Mutating a nanobody against a Flavobacterium Hpt domain-containing protein

The target, an Hpt domain-containing protein from Flavobacterium: MKEIPNLEYINQLSKANLELKKRLITVLKTEFPNEVKIYETNMASYHYKEAAENVHKLKHKIALLGLEKGYDITRNFEEQLKKDRNESQGEFEKILINIKIFLDKL

The starting nanobody, numbered sequentially rather than by an antibody scheme: EVQLVESGGGVVQPGGSLRLSCVASRIDDDINLRAWYRQTPGNQRDWLATILGDDTTSYADSVKGRFTVSRDNAKNTVYLQMNSLRPEDTALYYCRDELYRYWGQGTLVTVSS

A model of the two together, with the target as the first chain:
């Protein structure tokens, strides 16, 4: 069964307050691309320990969008980066692309 | 990991005020979503107020106009200002990081004559 980004948890957090939901989504649409840009800069410079901080923050946005398997992949990648390894980079970056597509359609 | 510590609870008379604090052990995420809940014995925790990183707030109808949530990012602290307190506000008050889903240990508020 393929996992897709969704708003189920965001809806729970918003408590049926539509204005709060809209603002939360707006903040997410702004912050996710910014964090991805910093992540890409750190990876391009081989600053893997710095990139692990970016991945840590992205991990929680991935969880916020309901991606449980994506969260596990991201946690593993974060731990790899702390050890100057990058085996899961491709898998992780596919998750980022899927999230970008989802957020662009909102 | 984020650890949350609530403080500021105590005993007050009806009509009184208290200010609760929730200190986080780490700098908040860029979303920075904090909430206050309360619990009376035998009941589930009731949501009271939420504050988003851009200072957007939302309140439960039961406390709107009496309670105010705010933040001081320099101290990694979120506050709950409680005014016009009533006996039914007696409860254990919790802070929660909604993004990380962590709870604090709670601080007790007792409103009685």
């Amino acid at each position: 069964m393929k996992e897709i980004p969704n708003l189920e948890y965001i809806n729970q957090l918003s408590k049926a307050n539509l204005e709060l939901k809209k603002r939360l989504i707006t903040v997410l649409k702004t912050e996710f691309p910014n964090e991805v840009k910093i992540y890409e800069t750190n990876m391009a410079s081989y600053h893997y320990k710095e990139a692990a901080e970016n991945v840590h923050k992205l991990k929680h946005k991935i969880a916020l969008l309901g991606l449980e398997k994506g969260y596990d992949i991201t946690r593993n990648f974060e731990e790899q980066l702390k050890k100057d390894r990058n085996e899961s980079q491709g898998e992780f970056e596919k998750i980022l692309i899927n999230i970008k597509i989802f957020l662009d359609k909102l | 990991e984020v650890q949350l510590v609530e403080s500021g609870g105590g005993v007050v008379q009806p009509g009184g005020s208290l200010r609760l604090s929730c200190v986080a052990s780490r700098i908040d995420d860029d979303i920075n979503l904090r909430a206050w809940y309360r619990q009376t014995p035998g009941n589930q925790r009731d949501w009271l107020a939420t504050i988003l990183g851009d200072d957007t707030t939302s309140y439960a109808d039961s406390v709107k106009g009496r309670f105010t949530v705010s933040r001081d990012n320099a101290k990694n602290t979120v506050y709950l200002q409680m005014n016009s307190l009533r006996p039914e506000d007696t409860a254990l008050y919790y802070c929660r990081d909604e993004l990380y889903r962590y709870w604090g240990q709670g601080t007790l508020v007792t409103v009685s004559s």

However plausible they seem, all structures and binding effects here were computed, not measured.

1. Per the model, R101->S in the binder's CDR3 probably lowered affinity relative to the starting design. Arginine had rested against target Y9, and the serine candidate could not be placed reliably on the target. Serine may have been too short to reach that ring.

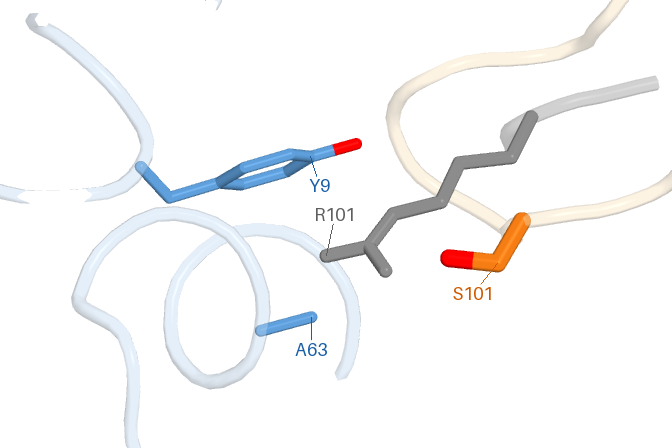
R101->S beside target Y9 and A63, with the old side chain gray, the new one orange and target residues blue. In every panel, a dashed line is a polar contact in that particular model; the description keeps to bonds found in a majority of the models.

2. As I read the prediction, R96->V with E98->L in CDR3 was a loss for binding. Binder R96 had grazed target Y9, while binder E98 had made a backbone hydrogen bond to that tyrosine and touched target L13. No dependable complex emerged, and neither mutation could be blamed alone.

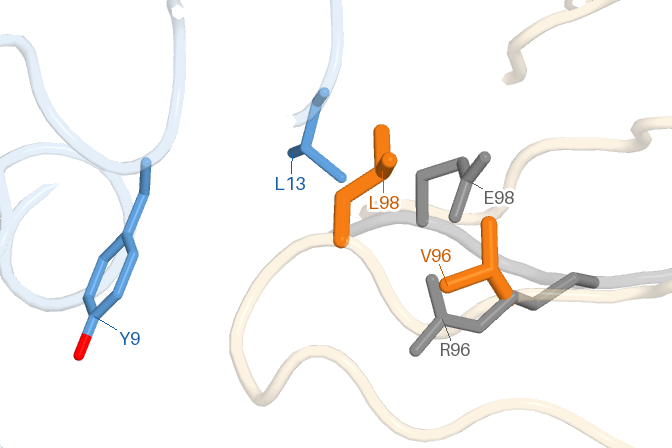
R96->V and E98->L near target Y9 and L13.

3. L99->H in CDR3 left the nanobody a weaker predicted binder. Leucine had nestled against target H60 and L64. The new binding geometry was uncertain, but a polar ring plausibly suited this partly hydrophobic patch less well.

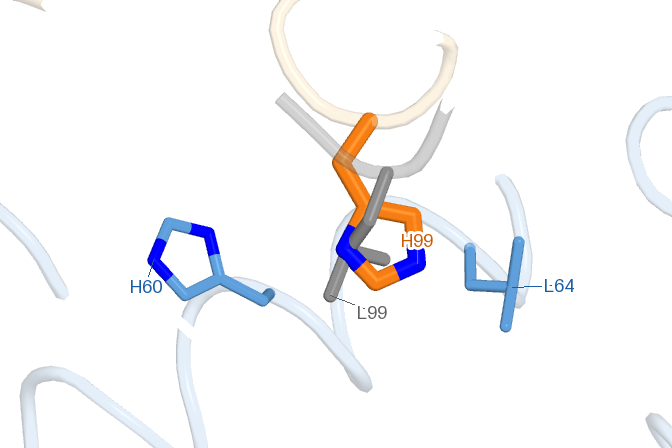
L99->H with target H60 and L64.

4. The model suggested that L33->M in CDR1 with T50->K in CDR2 reduced affinity. Binder L33 had brushed target L13 and L24, and binder T50 had lain against target L20. Placing a charge among leucines may have been costly, though the mutations came together and gave no trustworthy structure.

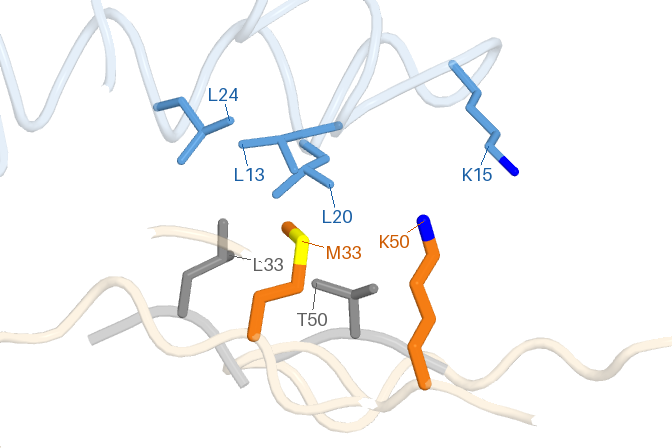
L33->M and T50->K among target L13, K15, L20 and L24.

5. To my eye, L52->V in CDR2 was a predicted loss for binding. Leucine had spanned target L20, R23 and L24 along one helix. Valine, a carbon shorter, perhaps could not cover that surface, although this candidate's placement was too uncertain to tell. The starting design remained the running best.

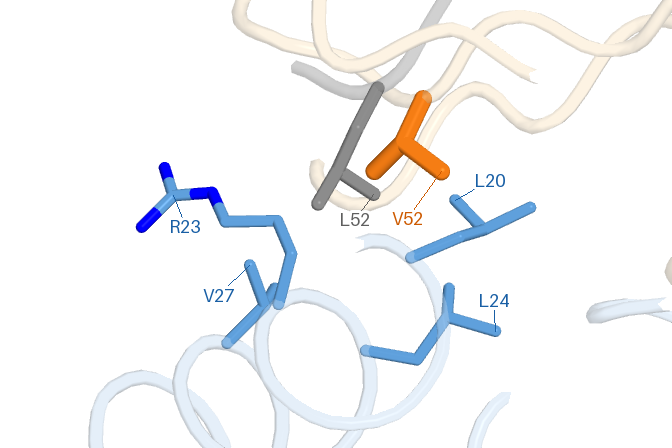
L52->V facing target L20, R23, L24 and V27.

6. D54->E in CDR2 made the nanobody a stronger binder in the model, and this candidate became the running best. Aspartate had only skimmed target R23, and glutamate held no lasting contact, so local contacts did not explain the gain. Changes in CDR1 may have contributed: binder D29 formed a salt bridge with target K57, while binder D30 settled against that lysine, stopped pressing on target E31 and moved away from the like charge of target E35.

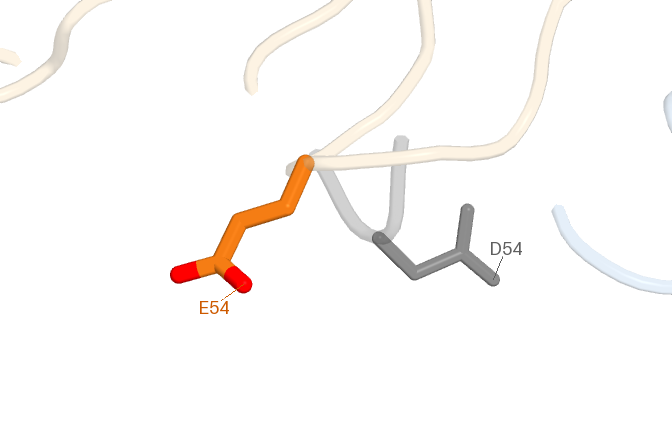
D54->E, with the old binder laid onto the new pose and no target residue near enough to draw.

7. Per the model, Y100->R in CDR3 probably did not alter affinity, and it was not kept. Tyrosine had touched target H56 and H60, whereas arginine reached only H60. Neither the aromatic ring nor the second histidine contact seemed essential.

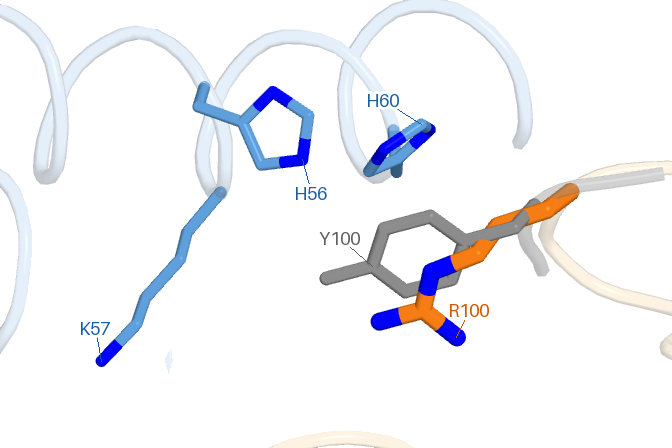
Y100->R near target H56, K57 and H60.

8. The way I saw it, Y100->F was a computed loss for binding. Phenylalanine kept target H60 and lost target H56, just as arginine had. This time, however, binder D29 also traded its salt bridge with target K57 for contact with H60, and binder D30 left that lysine. Removing the hydroxyl may have disturbed CDR1, hinting that position 100 preferred some polarity.

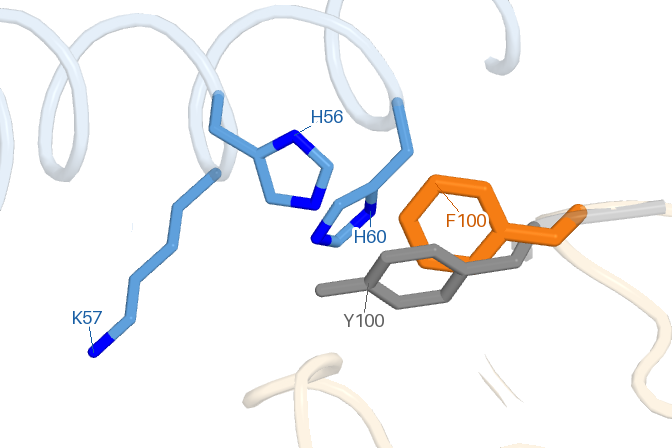
Y100->F near target H56, K57 and H60.

9. D29->N with D30->W in CDR1 left a binder predicted to be weaker. Asparagine lost the salt bridge to target K57, and tryptophan leaned on target E31 and K61 without replacing aspartate's salt bridge to the latter. Binder Y100 also slipped off target H56. Leaving both lysines without an acidic partner was a likely cost.

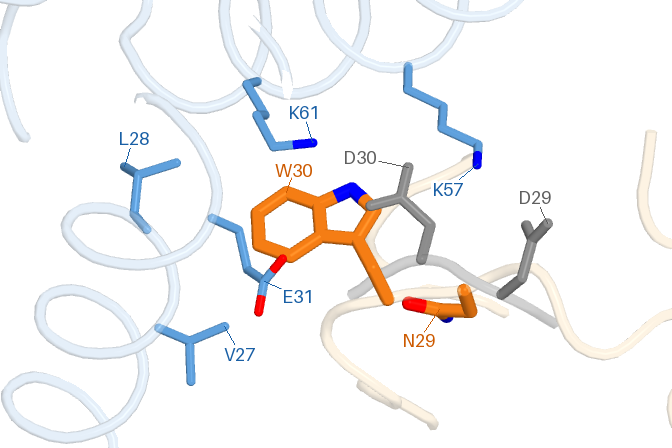
D29->N and D30->W with target V27, L28, E31, K57 and K61.

10. According to the model, D29->W with R101->E probably left affinity about the same, so the running best stood. Tryptophan found no stable partner, and the binder's contacts with target K57 and H56 lapsed, but binder D30 kept its salt bridge to target K61. Binder R101 had touched target Y9 and hydrogen-bonded to the backbone of target A63; glutamate hydrogen-bonded to Y9 instead. Either both mutations were tolerated or their effects cancelled.

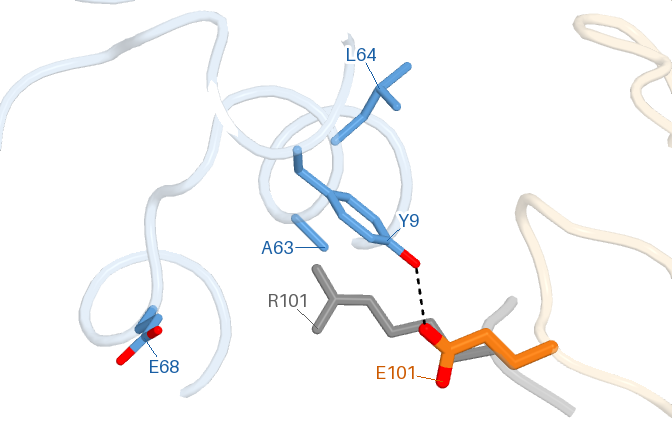
R101->E with target Y9, A63, L64 and E68.

11. I read T50->Y with L52->K as a large predicted loss for binding. The original CDR2 pair had covered target L20, with the leucine also reaching target R23 and L24. No credible complex was found. Crowding by tyrosine and repulsion between lysine and the target's arginine were both possible causes.

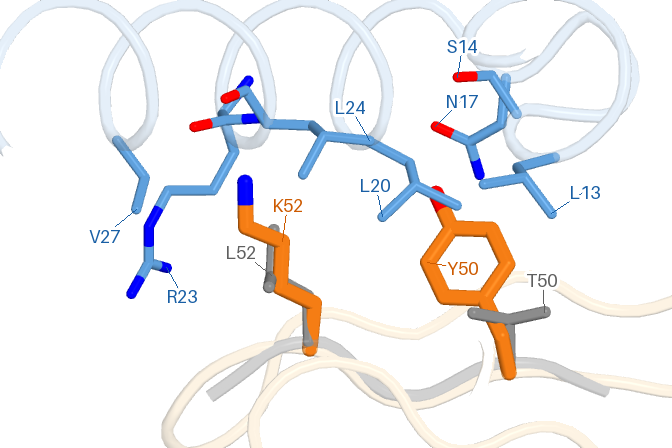
T50->Y and L52->K laid onto the earlier design's pose, with target L13, S14, N17, L20, R23, L24 and V27.

12. T50->Y alone left the nanobody a far weaker predicted binder, again without a reliable placement. Tyrosine was therefore enough for a large loss, even with binder L52 intact. The space beside target L20 probably accommodated a compact threonine but not a bulky ring.

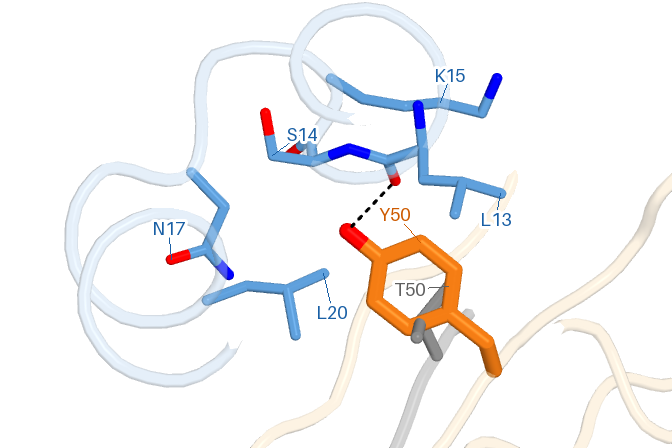
T50->Y amid target L13, S14, K15, N17 and L20.

13. Per the model, D28->T with D30->K in CDR1 probably boosted affinity, and both joined D54->E in the running best. Binder position 28 had no consistent contact before or after. At position 30, lysine lay against target E31, replacing an acid that had sat close to that negative charge. Binder D29 switched from target K57 to take over the salt bridge with target K61, and binder Y100 lost target H56. Better charge matching may have helped, though this candidate did not separate the two mutations.

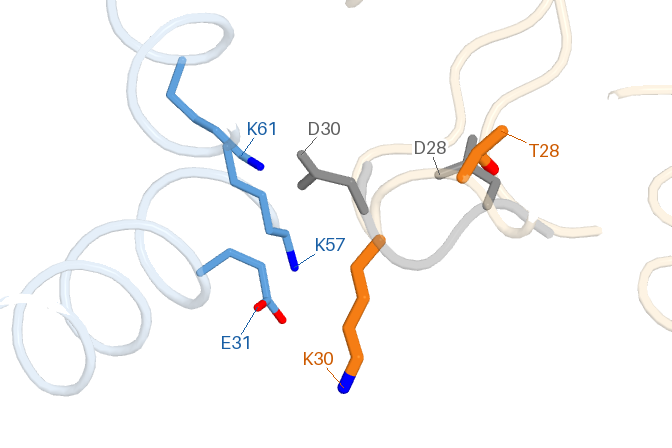
D28->T and D30->K near target E31, K57 and K61.

14. As I saw the prediction, S58->N in CDR2 with Y100->T was a gain for binding, and both were carried forward. Asparagine preserved serine's packing and hydrogen bond with target N17 and added a bond to the backbone of target S14, plausibly through its longer reach. Threonine still touched target H60. Hydrogen bonds also appeared from binder E1, R96 and R101 to target H60, Y9 and the A63 backbone, respectively. The credit belonged to the pair.

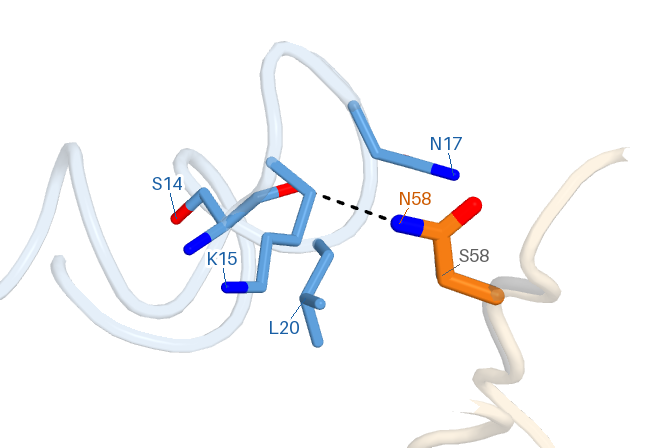
S58->N beside target S14, K15, N17 and L20.

15. The reversion T28->D left the nanobody a much weaker binder in the model. In the running best, binder T28 now made a backbone hydrogen bond to target K57. Aspartate hardly met that lysine, and binder E1 lost its bond to target H60. Threonine thus mattered in this background, perhaps by shaping the loop, since the lost K57 bond had not used its side chain.

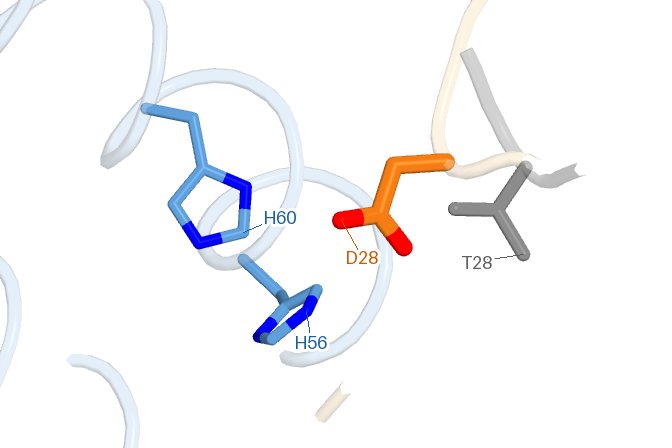
T28->D with target H56 and H60.

16. By the model's estimate, D29->Y with R96->H probably lowered affinity sharply. Binder D29 had formed a salt bridge with target K61, and binder R96 a hydrogen bond with target Y9. Neither replacement held on to the target, and binder K30 also left target E31. Losing polar anchors in two loops at once could explain the size of the drop.

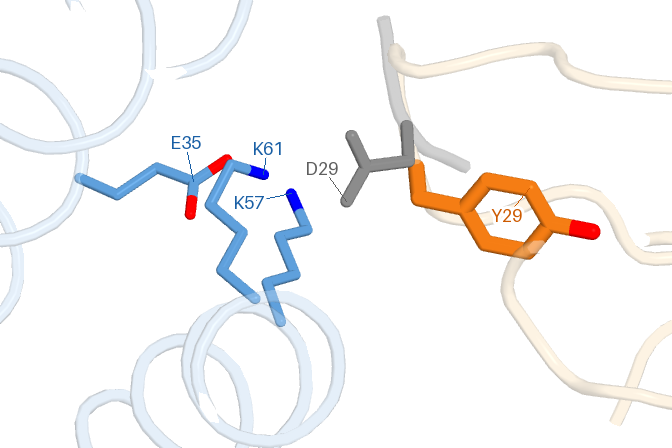
D29->Y near target E35, K57 and K61.

17. In my reading, D29->Y with N58->L was a large computed loss for binding. Tyrosine lacked the charge that had paired with target K61, and leucine lacked the amide suited to bonding with target S14 and N17. Either could have mattered, but the complex was too uncertain to show which.

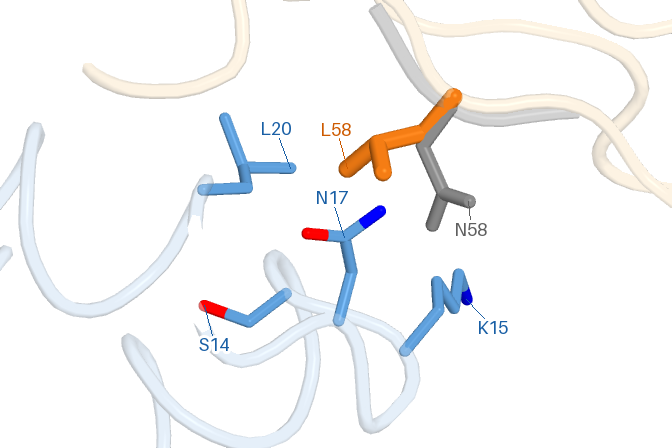
N58->L laid onto the earlier design's pose, with target S14, K15, N17 and L20.

18. K30->V with T50->S left a binder expected to be weaker, and neither mutation was kept. Valine stayed against target E31, and both it and binder I31 gained backbone hydrogen bonds to that residue. Serine, however, lost threonine's contact with target L20, while binder E1 and R101 lost their bonds to target H60 and A63. The missing methyl group, the missing positive charge or both may have outweighed the new bonds.

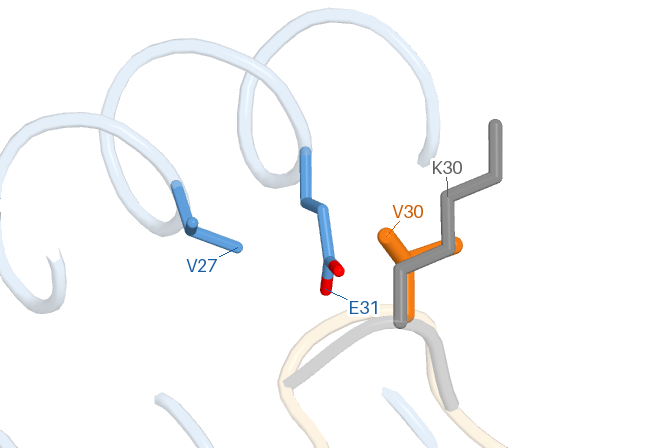
K30->V beside target V27 and E31.

The overall best was candidate 14, carrying D28->T, D30->K, D54->E, S58->N and Y100->T. It was predicted to bind far better than the starting nanobody, with moderate confidence in the modelled interface.

Its sequence: EVQLVESGGGVVQPGGSLRLSCVASRITDKINLRAWYRQTPGNQRDWLATILGEDTTNYADSVKGRFTVSRDNAKNTVYLQMNSLRPEDTALYYCRDELTRYWGQGTLVTVSS

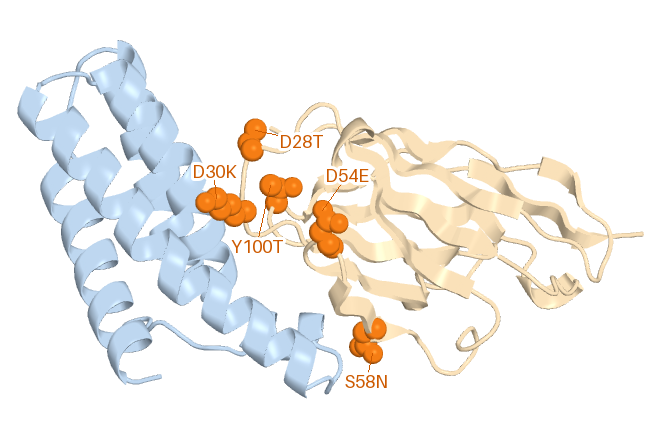
The whole final complex, with the target pale blue, the binder pale orange and side chains that differ from the start as orange spheres.

The predictions favored a binder that covered the target's leucine-rich helical surface with well-fitted, uncharged side chains. Binder I31 met target V27 and L28, binder L33 met target L13 and L24, binder T50 and L52 shared target L20, and binder L99 met target H60 and L64. Compact threonine was preferred at position 50, and leucine at 52 and 99.

Around that core, they favored polar partners: threonine at binder position 28, an acid at 29 or 30 for target K61, and a side chain at 101 long enough to reach target Y9. The best combination also placed binder K30 by target E31, N58 by target S14 and N17, R96 by target Y9 and a polar T100 by target H60, although none of these was tested alone. Glutamate at binder position 54 apparently helped indirectly.

The predictions argued against bulk at binder position 50, shortening at 52, histidine at 99, phenylalanine at 100, serine at 101, restoring aspartate at 28, and combinations that left target K61 without a salt bridge.